Researcher: A lone aspartate sits among the largely hydrophobic helical residues of this site, on an HPr kinase/phosphorylase C-terminal domain-containing protein from Bacillota.

The target sequence is: MLQLHSSLIDFQGQGLMFLGPSGIGKTTQAELWNRYRDALIINGDIVFVQEKEDCFLGWGTPWHGSSPYCENASVPVKALVVLKQAPENSIRELTGFEKVTAVSNSVFYPQWLENGMELCLETLDHLLTRLPVYELRCRPDEEAVKLTEETIFH

The starting nanobody is: QVQLQESGGGLVQPGGSLRLSCAASGFTVSLYGMGWFRQAPGKEREFVAASTLSGSWTNYADSVKGRFTISTDNAKNTVYLQMNSLNSGDTAVYYCAADRNFLGLGPDPEEYDYWGQGTQVTVSS

Computed backbone of the complex, before any changes:
Amino acid sequence: MLQLHSSLIDFQGQGLMFLGPSGIGKTTQAELWNRYRDALIINGDIVFVQEKEDCFLGWGTPWHGSSPYCENASVPVKALVVLKQAPENSIRELTGFEKVTAVSNSVFYPQWLENGMELCLETLDHLLTRLPVYELRCRPDEEAVKLTEETIFH
Amino acid sequence: QVQLQESGGGLVQPGGSLRLSCAASGFTVSLYGMGWFRQAPGKEREFVAASTLSGSWTNYADSVKGRFTISTDNAKNTVYLQMNSLNSGDTAVYYCAADRNFLGLGPDPEEYDYWGQGTQVTVSS
Repeated sequence: MLQLHSSLIDFQGQGLMFLGPSGIGKTTQAELWNRYRDALIINGDIVFVQEKEDCFLGWGTPWHGSSPYCENASVPVKALVVLKQAPENSIRELTGFEKVTAVSNSVFYPQWLENGMELCLETLDHLLTRLPVYELRCRPDEEAVKLTEETIFH
Repeated sequence: QVQLQESGGGLVQPGGSLRLSCAASGFTVSLYGMGWFRQAPGKEREFVAASTLSGSWTNYADSVKGRFTISTDNAKNTVYLQMNSLNSGDTAVYYCAADRNFLGLGPDPEEYDYWGQGTQVTVSS
């Protein structure tokens, strides 16, 4: 699994991940989506991403199928959103080197497992190839949620 | 011991092509960000190209886009720079560099930990 410093929401069965440095508003953005769009918050701080043949599953914990308190702990990831604070809301899709840099800065790189780094980098490459990544420059408000929804979910 | 050794430089006419090679030892190129820089006499080192994630992601200086291609051969632990449509502005010593943080797509030479000795490319009629 790939481990990211990120929040994760489930919106209508599709996962949205919010990335950025500590204090940028990852959890706040997840709470806004919960408040204004009834999205389920899977986790506010750490997300585990599992590569599957046809999708990437986002998990709030690495423990799948554990206690009854872990219901609906995963969701297929639709997109990643890198947060920036700004007085006006805007969103754009990242490509090329910006996409790689923006996501890789949030990855926890495993050096404790034999060949763990190789597997991590392979999974990261596949994720960056198959999933869209957006930069959202925003205020913490409903307009930011609406803009993001319209861009990613139509 | 980490070592990078460039080869393939030489004299070429304008419009010509060269392929530079960077053989790596002491580390695996697929686990590092790999880059090419160049330096003309009396000038600062200039970013040329970089690749990461086994060559899946690349970045190029605007002055070489469409003419130069960075690639890797993991079996040979070697990074290449294919240089086409060369002009006199491409005359420089070319350096291979490695970033152990594997993020080496950036143009800042300060982010690269290991450097080769350089190979001279001269474009003249």

Modeller: Numbering runs sequentially along each chain, without an antibody scheme. Every structure and effect on binding here is a computed judgment of the interface, not a measurement.

Researcher: Do Ser30Arg in CDR1 and Phe102Pro in CDR3 weaken binding?

Modeller: No, they are predicted to strengthen it, and this candidate becomes the template. Proline keeps phenylalanine's contacts with target Tyr109 and Met117 and adds Leu121, perhaps by stiffening the loop. Arginine only grazes target Glu118 and, like serine, Leu121. Binder Pro107 also gains contact with target Phe97. Neither mutation can take sole credit.

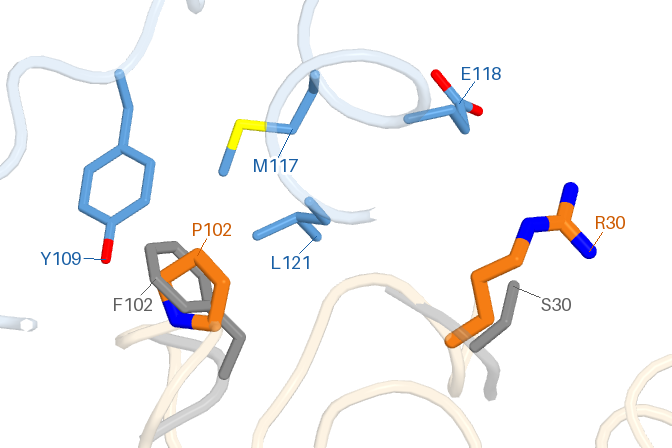
Phe102Pro and Ser30Arg, with old side chains gray, new ones orange, and target Tyr109, Met117, Glu118 and Leu121 blue. These views use one predicted model apiece and draw its polar contacts as dashes; the text goes by what most predictions agree on, which may be fewer bonds.

Researcher: What's the binding verdict on Asn59Gly in CDR2?

Modeller: Unfavorable: much weaker predicted binding, with no reliable placement of the nanobody. Asparagine rests against target Phe97. Glycine removes that side chain and may also loosen the backbone.

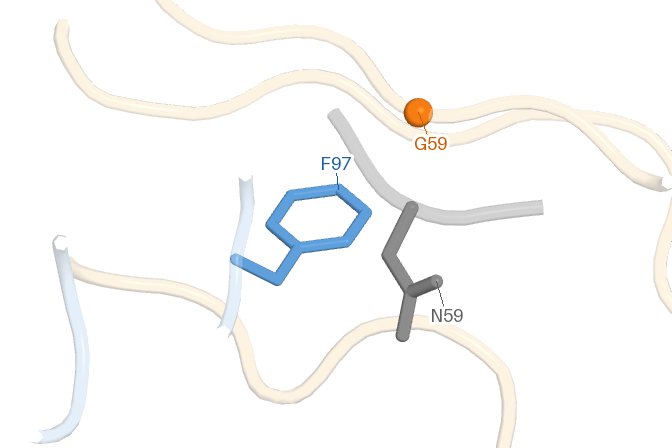
Asn59Gly beside target Phe97.

Researcher: Before I order Asn101Val in CDR3, does it hurt binding?

Modeller: Yes, predicted binding suffers badly, and the bound arrangement becomes uncertain. Asparagine only brushes target Ser104 and Tyr109, so contacts hardly explain the loss. A branched, nonpolar valine may disturb the loop's shape.

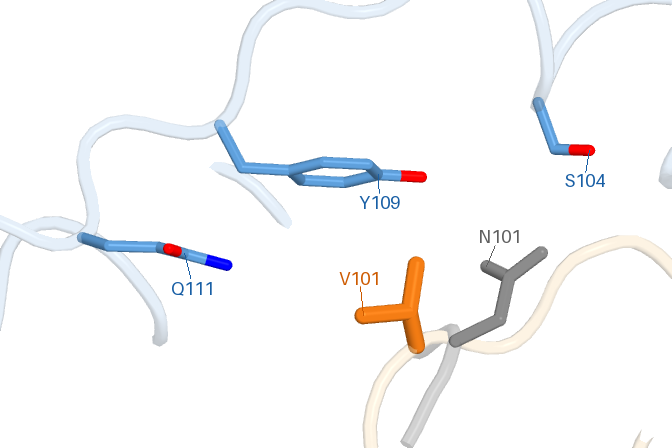
Asn101Val laid onto the template's pose, near target Ser104, Tyr109 and Gln111.

Researcher: Does Leu31Ile in CDR1 weaken binding?

Modeller: Yes, sharply, in a prediction that finds no convincing complex. Leucine lies against target Glu118. Isoleucine is the same size but branches nearer the backbone, which may fit poorly here.

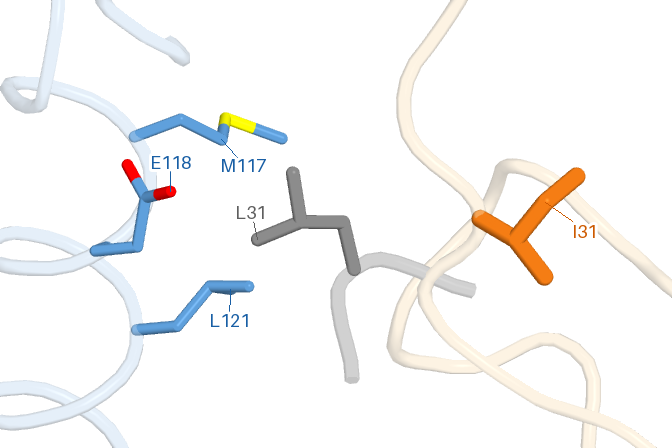
Leu31Ile overlaid on the template's pose, with target Met117, Glu118 and Leu121.

Researcher: What's the verdict on Leu103Ala with Leu105Phe, both in CDR3?

Modeller: Unfavorable: far weaker computed binding, without a trustworthy pose. Binder Leu103 covers target Val100 and Ser104, while binder Leu105 covers target Phe97 and Val100. Alanine could leave a gap and phenylalanine could crowd this patch, but their effects are not separated.

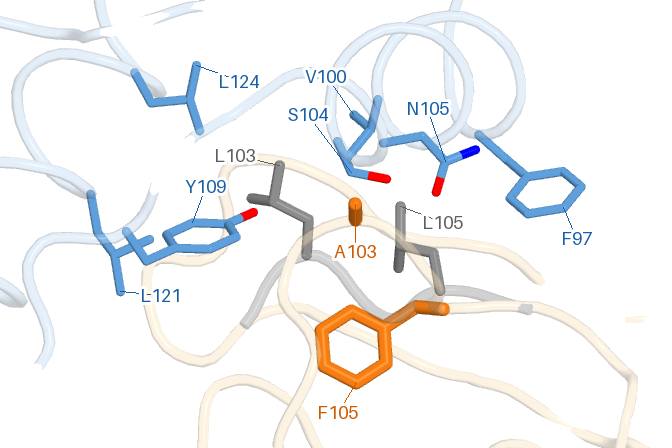
Leu103Ala and Leu105Phe laid onto the template's pose, near target Phe97, Val100 and Ser104.

Researcher: Before Asp99Ser and Pro102Phe go on the order sheet, do they hurt binding?

Modeller: Yes, modelled binding falls steeply, and no dependable pose emerges. Binder Asp99 has no consistent target contact, though it might support CDR3 internally. Restoring phenylalanine gives up the proline that meets target Tyr109, Met117 and Leu121. Either could be responsible.

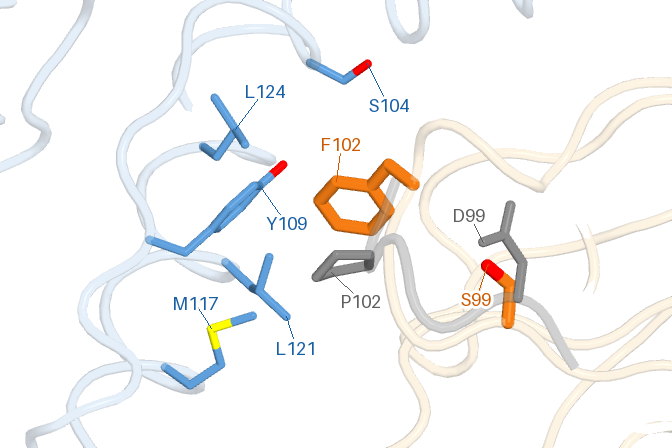
Pro102Phe and Asp99Ser overlaid on the template's pose, near target Tyr109, Met117 and Leu121.

Researcher: Does Leu31Gln, together with Leu53Ile and Ser56Arg in CDR2, weaken binding?

Modeller: No, predicted binding improves, and all three enter the template. Arginine replaces serine's hydrogen bond to target Asp125 with packing and a salt bridge, a natural match for a carboxylate. Isoleucine keeps leucine's contact with target Asp125 but loses Leu121, and position 31 shifts from target Glu118 to Met117. Binder Trp57 trades target Lys99 for Thr129, and binder Pro107 leaves target Phe97. The charge pair is a plausible cause, though it is not isolated.

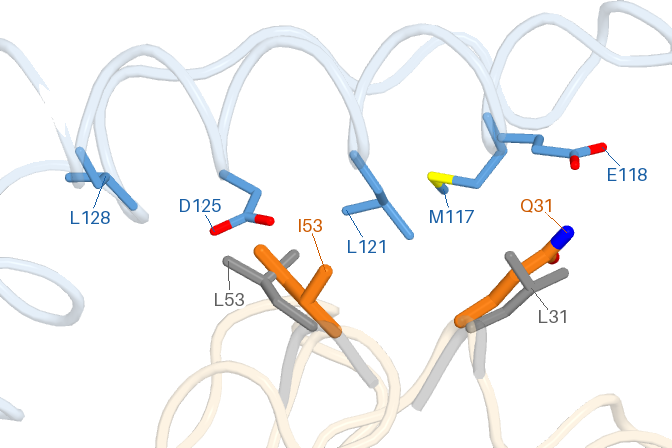
Leu31Gln and Leu53Ile near target Met117, Glu118, Leu121 and Asp125.

Researcher: What's the binding verdict on Asn101Arg?

Modeller: Unfavorable: binding is expected to be much weaker, and the pose is unresolved. In this template, asparagine hydrogen-bonds to target Ser104. Arginine is probably too long to reproduce that close polar fit.

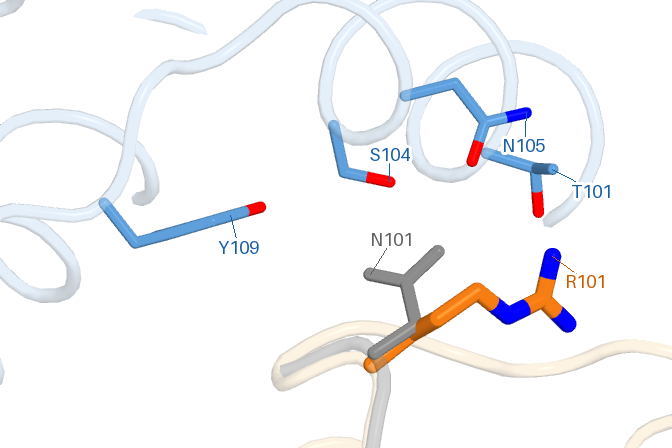
Asn101Arg near target Thr101, Ser104, Asn105 and Tyr109.

Researcher: Before I order Leu103Ile with Leu105Ile, does the pair hurt binding?

Modeller: Yes, predicted binding suffers greatly. Position 105 still meets target Phe97 and Val100, whereas position 103 keeps target Ser104 but exchanges Val100 for Tyr109. Losing that hydrophobic contact with valine may be the cost, although both residues change together.

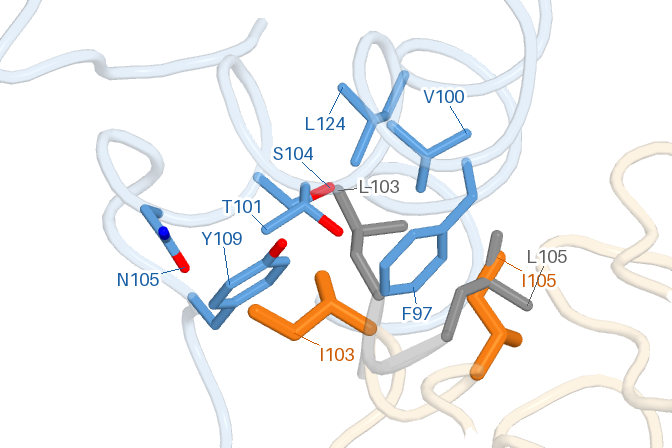
Leu103Ile and Leu105Ile with target Phe97, Val100, Ser104 and Tyr109.

Researcher: Do Pro102Lys and Leu103Trp weaken binding?

Modeller: Yes, severely in the prediction, which yields no credible docking. Proline sits against target Tyr109 and Met117, and leucine against target Val100 and Ser104. Lysine brings charge and flexibility to a mostly nonpolar surface, and tryptophan may be too bulky.

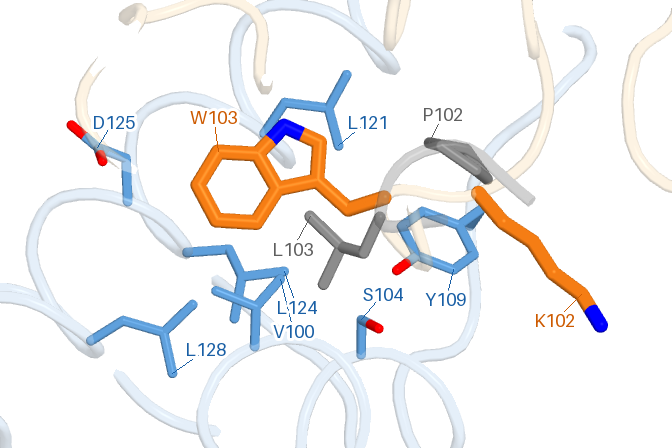
Leu103Trp and Pro102Lys near target Val100, Ser104, Tyr109 and Leu121.

Researcher: What's the verdict on Arg30Lys with Leu105Tyr?

Modeller: Unfavorable: much weaker computed binding. Lysine keeps arginine's salt bridge to target Glu118 and adds packing there. Tyrosine retains contact with target Phe97 and Val100 and hydrogen-bonds to the backbone of Gly96 and Phe97. These richer contacts do not explain the loss.

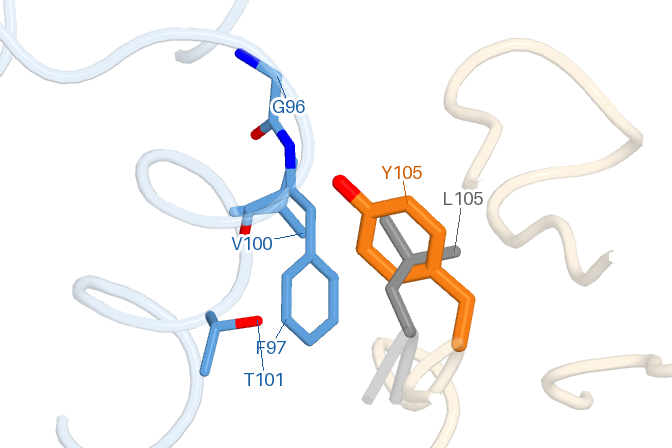
Leu105Tyr beside target Gly96, Phe97, Val100 and Thr101.

Researcher: Before I put Ile53Val and Leu103Val on the order sheet, do they hurt binding?

Modeller: Yes, a large loss is predicted, with no settled binding position. Isoleucine touches target Asp125, and leucine touches target Val100 and Ser104. Each valine is a carbon smaller and may fall short of its partners.

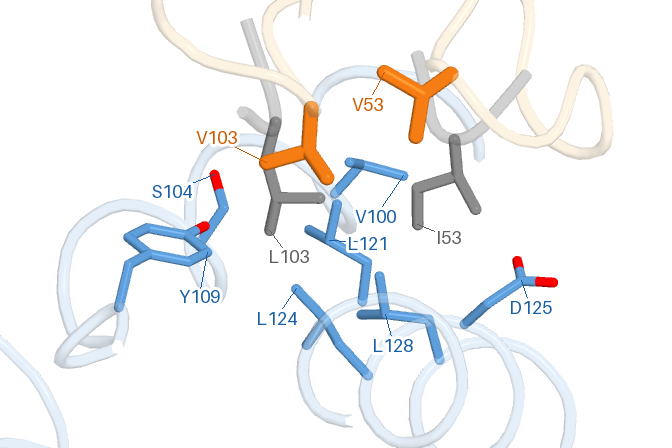
Leu103Val and Ile53Val near target Val100, Ser104 and Asp125.

Researcher: Do Arg56Ser and Leu103Phe weaken binding?

Modeller: Yes, modelled binding is far weaker and the complex is poorly defined. Serine cannot keep arginine's salt bridge to target Asp125. Phenylalanine puts a rigid ring where leucine fits against target Val100 and Ser104, so both may contribute.

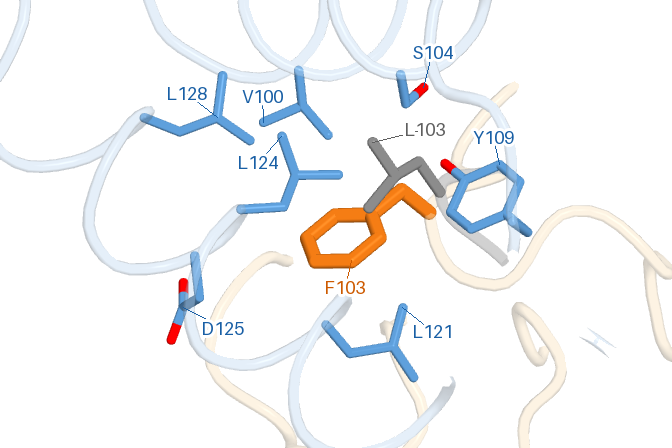
Leu103Phe near target Val100, Ser104 and Leu124.

Researcher: What's the binding verdict on Ile53Tyr with Leu103Met?

Modeller: Unfavorable: weaker predicted binding. Methionine keeps leucine's contacts and reaches target Leu121 and Leu124. Tyrosine retains packing against target Asp125, adds Leu121, and hydrogen-bonds to Asp125 and the Leu121 backbone. Binder Ser54 gains a hydrogen bond to that aspartate, but binder Trp57 loses its own. Binder Gln31 and Pro102 also let go of target Met117 and Tyr109, respectively. Local gains may come at the neighbours' expense.

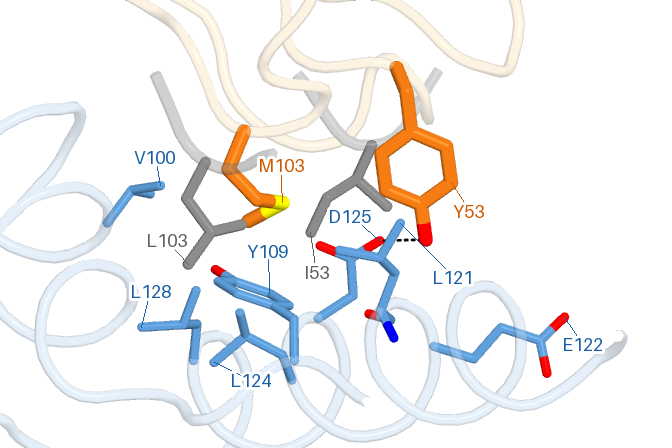
Leu103Met and Ile53Tyr with target Val100, Leu121, Leu124 and Asp125.

Researcher: Before I order Trp57Ala in CDR2, does it hurt binding?

Modeller: Yes, computed binding drops heavily, leaving no reliable pose. Tryptophan spans target Val100, Leu128 and Thr129 while hydrogen-bonding to Asp125. Alanine's methyl group supplies neither the broad surface nor the ring's hydrogen-bond donor.

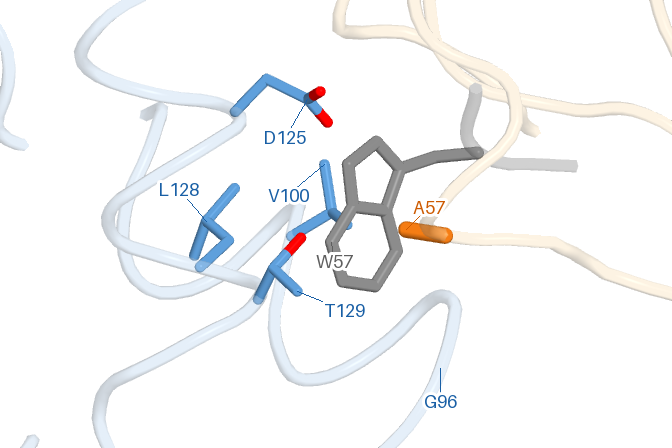
Trp57Ala near target Val100, Asp125, Leu128 and Thr129.

Researcher: Does Thr52Val in CDR2 weaken binding?

Modeller: No, it is predicted to strengthen binding greatly, and it joins the template. Both side chains only skim target Val100, but binder Asn101 gains a hydrogen bond to the backbone of target Ser104. Replacing a hydroxyl with a methyl may suit the nonpolar surroundings and help CDR3 settle, though direct contacts do not explain so large a gain.

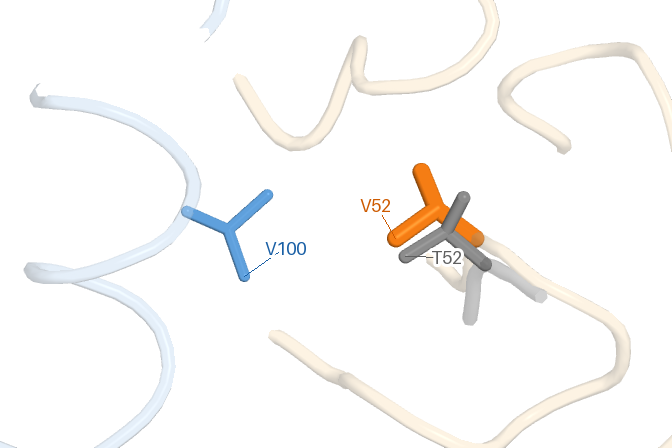
Thr52Val beside target Val100.

Researcher: What's the verdict on Arg30Ser with Leu105Ile?

Modeller: Favorable: stronger predicted binding, so both are kept. Serine gives up arginine's packing against target Glu118 and just grazes Leu121. Isoleucine preserves the contacts with target Phe97 and Val100, and binder Val52 now rests against Val100 too. This suggests Leu103Ile is the liability in the earlier double-isoleucine candidate, although the templates differ.

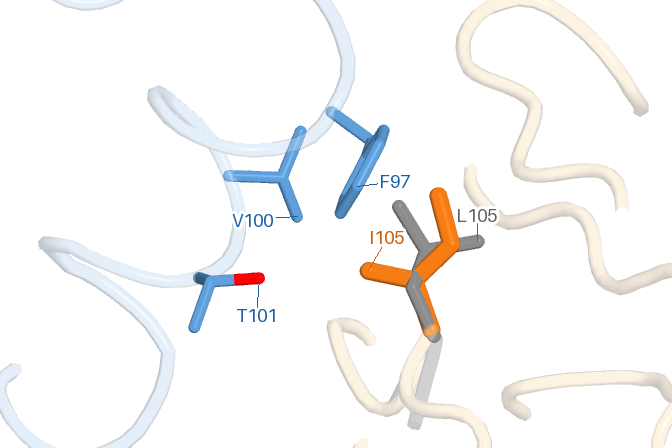
Leu105Ile with target Phe97, Val100 and Thr101.

Researcher: Which candidate is best overall?

Modeller: That one, with this sequence: QVQLQESGGGLVQPGGSLRLSCAASGFTVSQYGMGWFRQAPGKEREFVAASVISGRWTNYADSVKGRFTISTDNAKNTVYLQMNSLNSGDTAVYYCAADRNPLGIGPDPEEYDYWGQGTQVTVSS

It carries Leu31Gln, Thr52Val, Leu53Ile, Ser56Arg, Phe102Pro and Leu105Ile. Its predicted binding is far better than the starting nanobody's, and its interface is modelled with confidence.

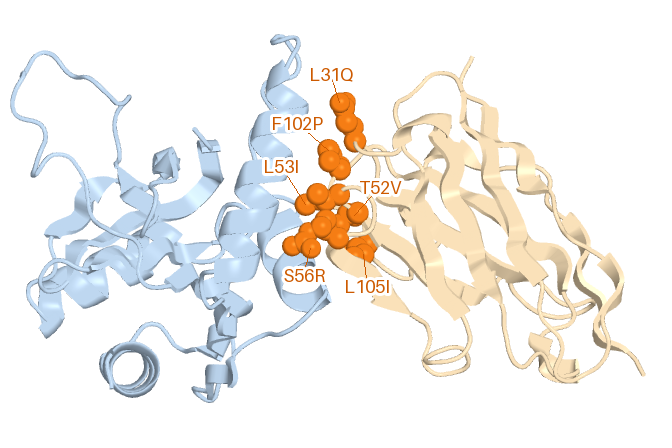
The whole final complex, with the target pale blue, the binder pale orange and side chains that differ from the start as orange spheres.

Researcher: What does this target want from a binder?

Modeller: The predictions favor hydrophobic coverage of its helices, with polar partners for target Asp125. In CDR2, that means Arg56 for the salt bridge, Ile53 alongside, and Trp57 for both a hydrogen bond and broad packing. Nonpolar Val52 suits target Val100, and binder Asn59 supplies a side chain against target Phe97.

In CDR3, they favor a short, polar Asn101, hydrogen-bonded to target Asn105 and the Ser104 backbone, and a compact Pro102 against target Tyr109, Met117 and Leu121. Binder Leu103 fits among target Val100, Val103, Ser104 and Leu124, while an aliphatic residue at 105 covers target Phe97 and Val100. In CDR1, Gln31 meets target Met117 and Leu121, and position 30 appears not to need a charge.

They argue against stripping the side chains from binder Trp57 or Asn59, putting valine or arginine at 101, or putting isoleucine at 31. Every candidate that replaces Leu103 or places an aromatic ring at 105 also fares worse, although each carries another mutation. Extra contacts alone are no assurance of better predicted binding.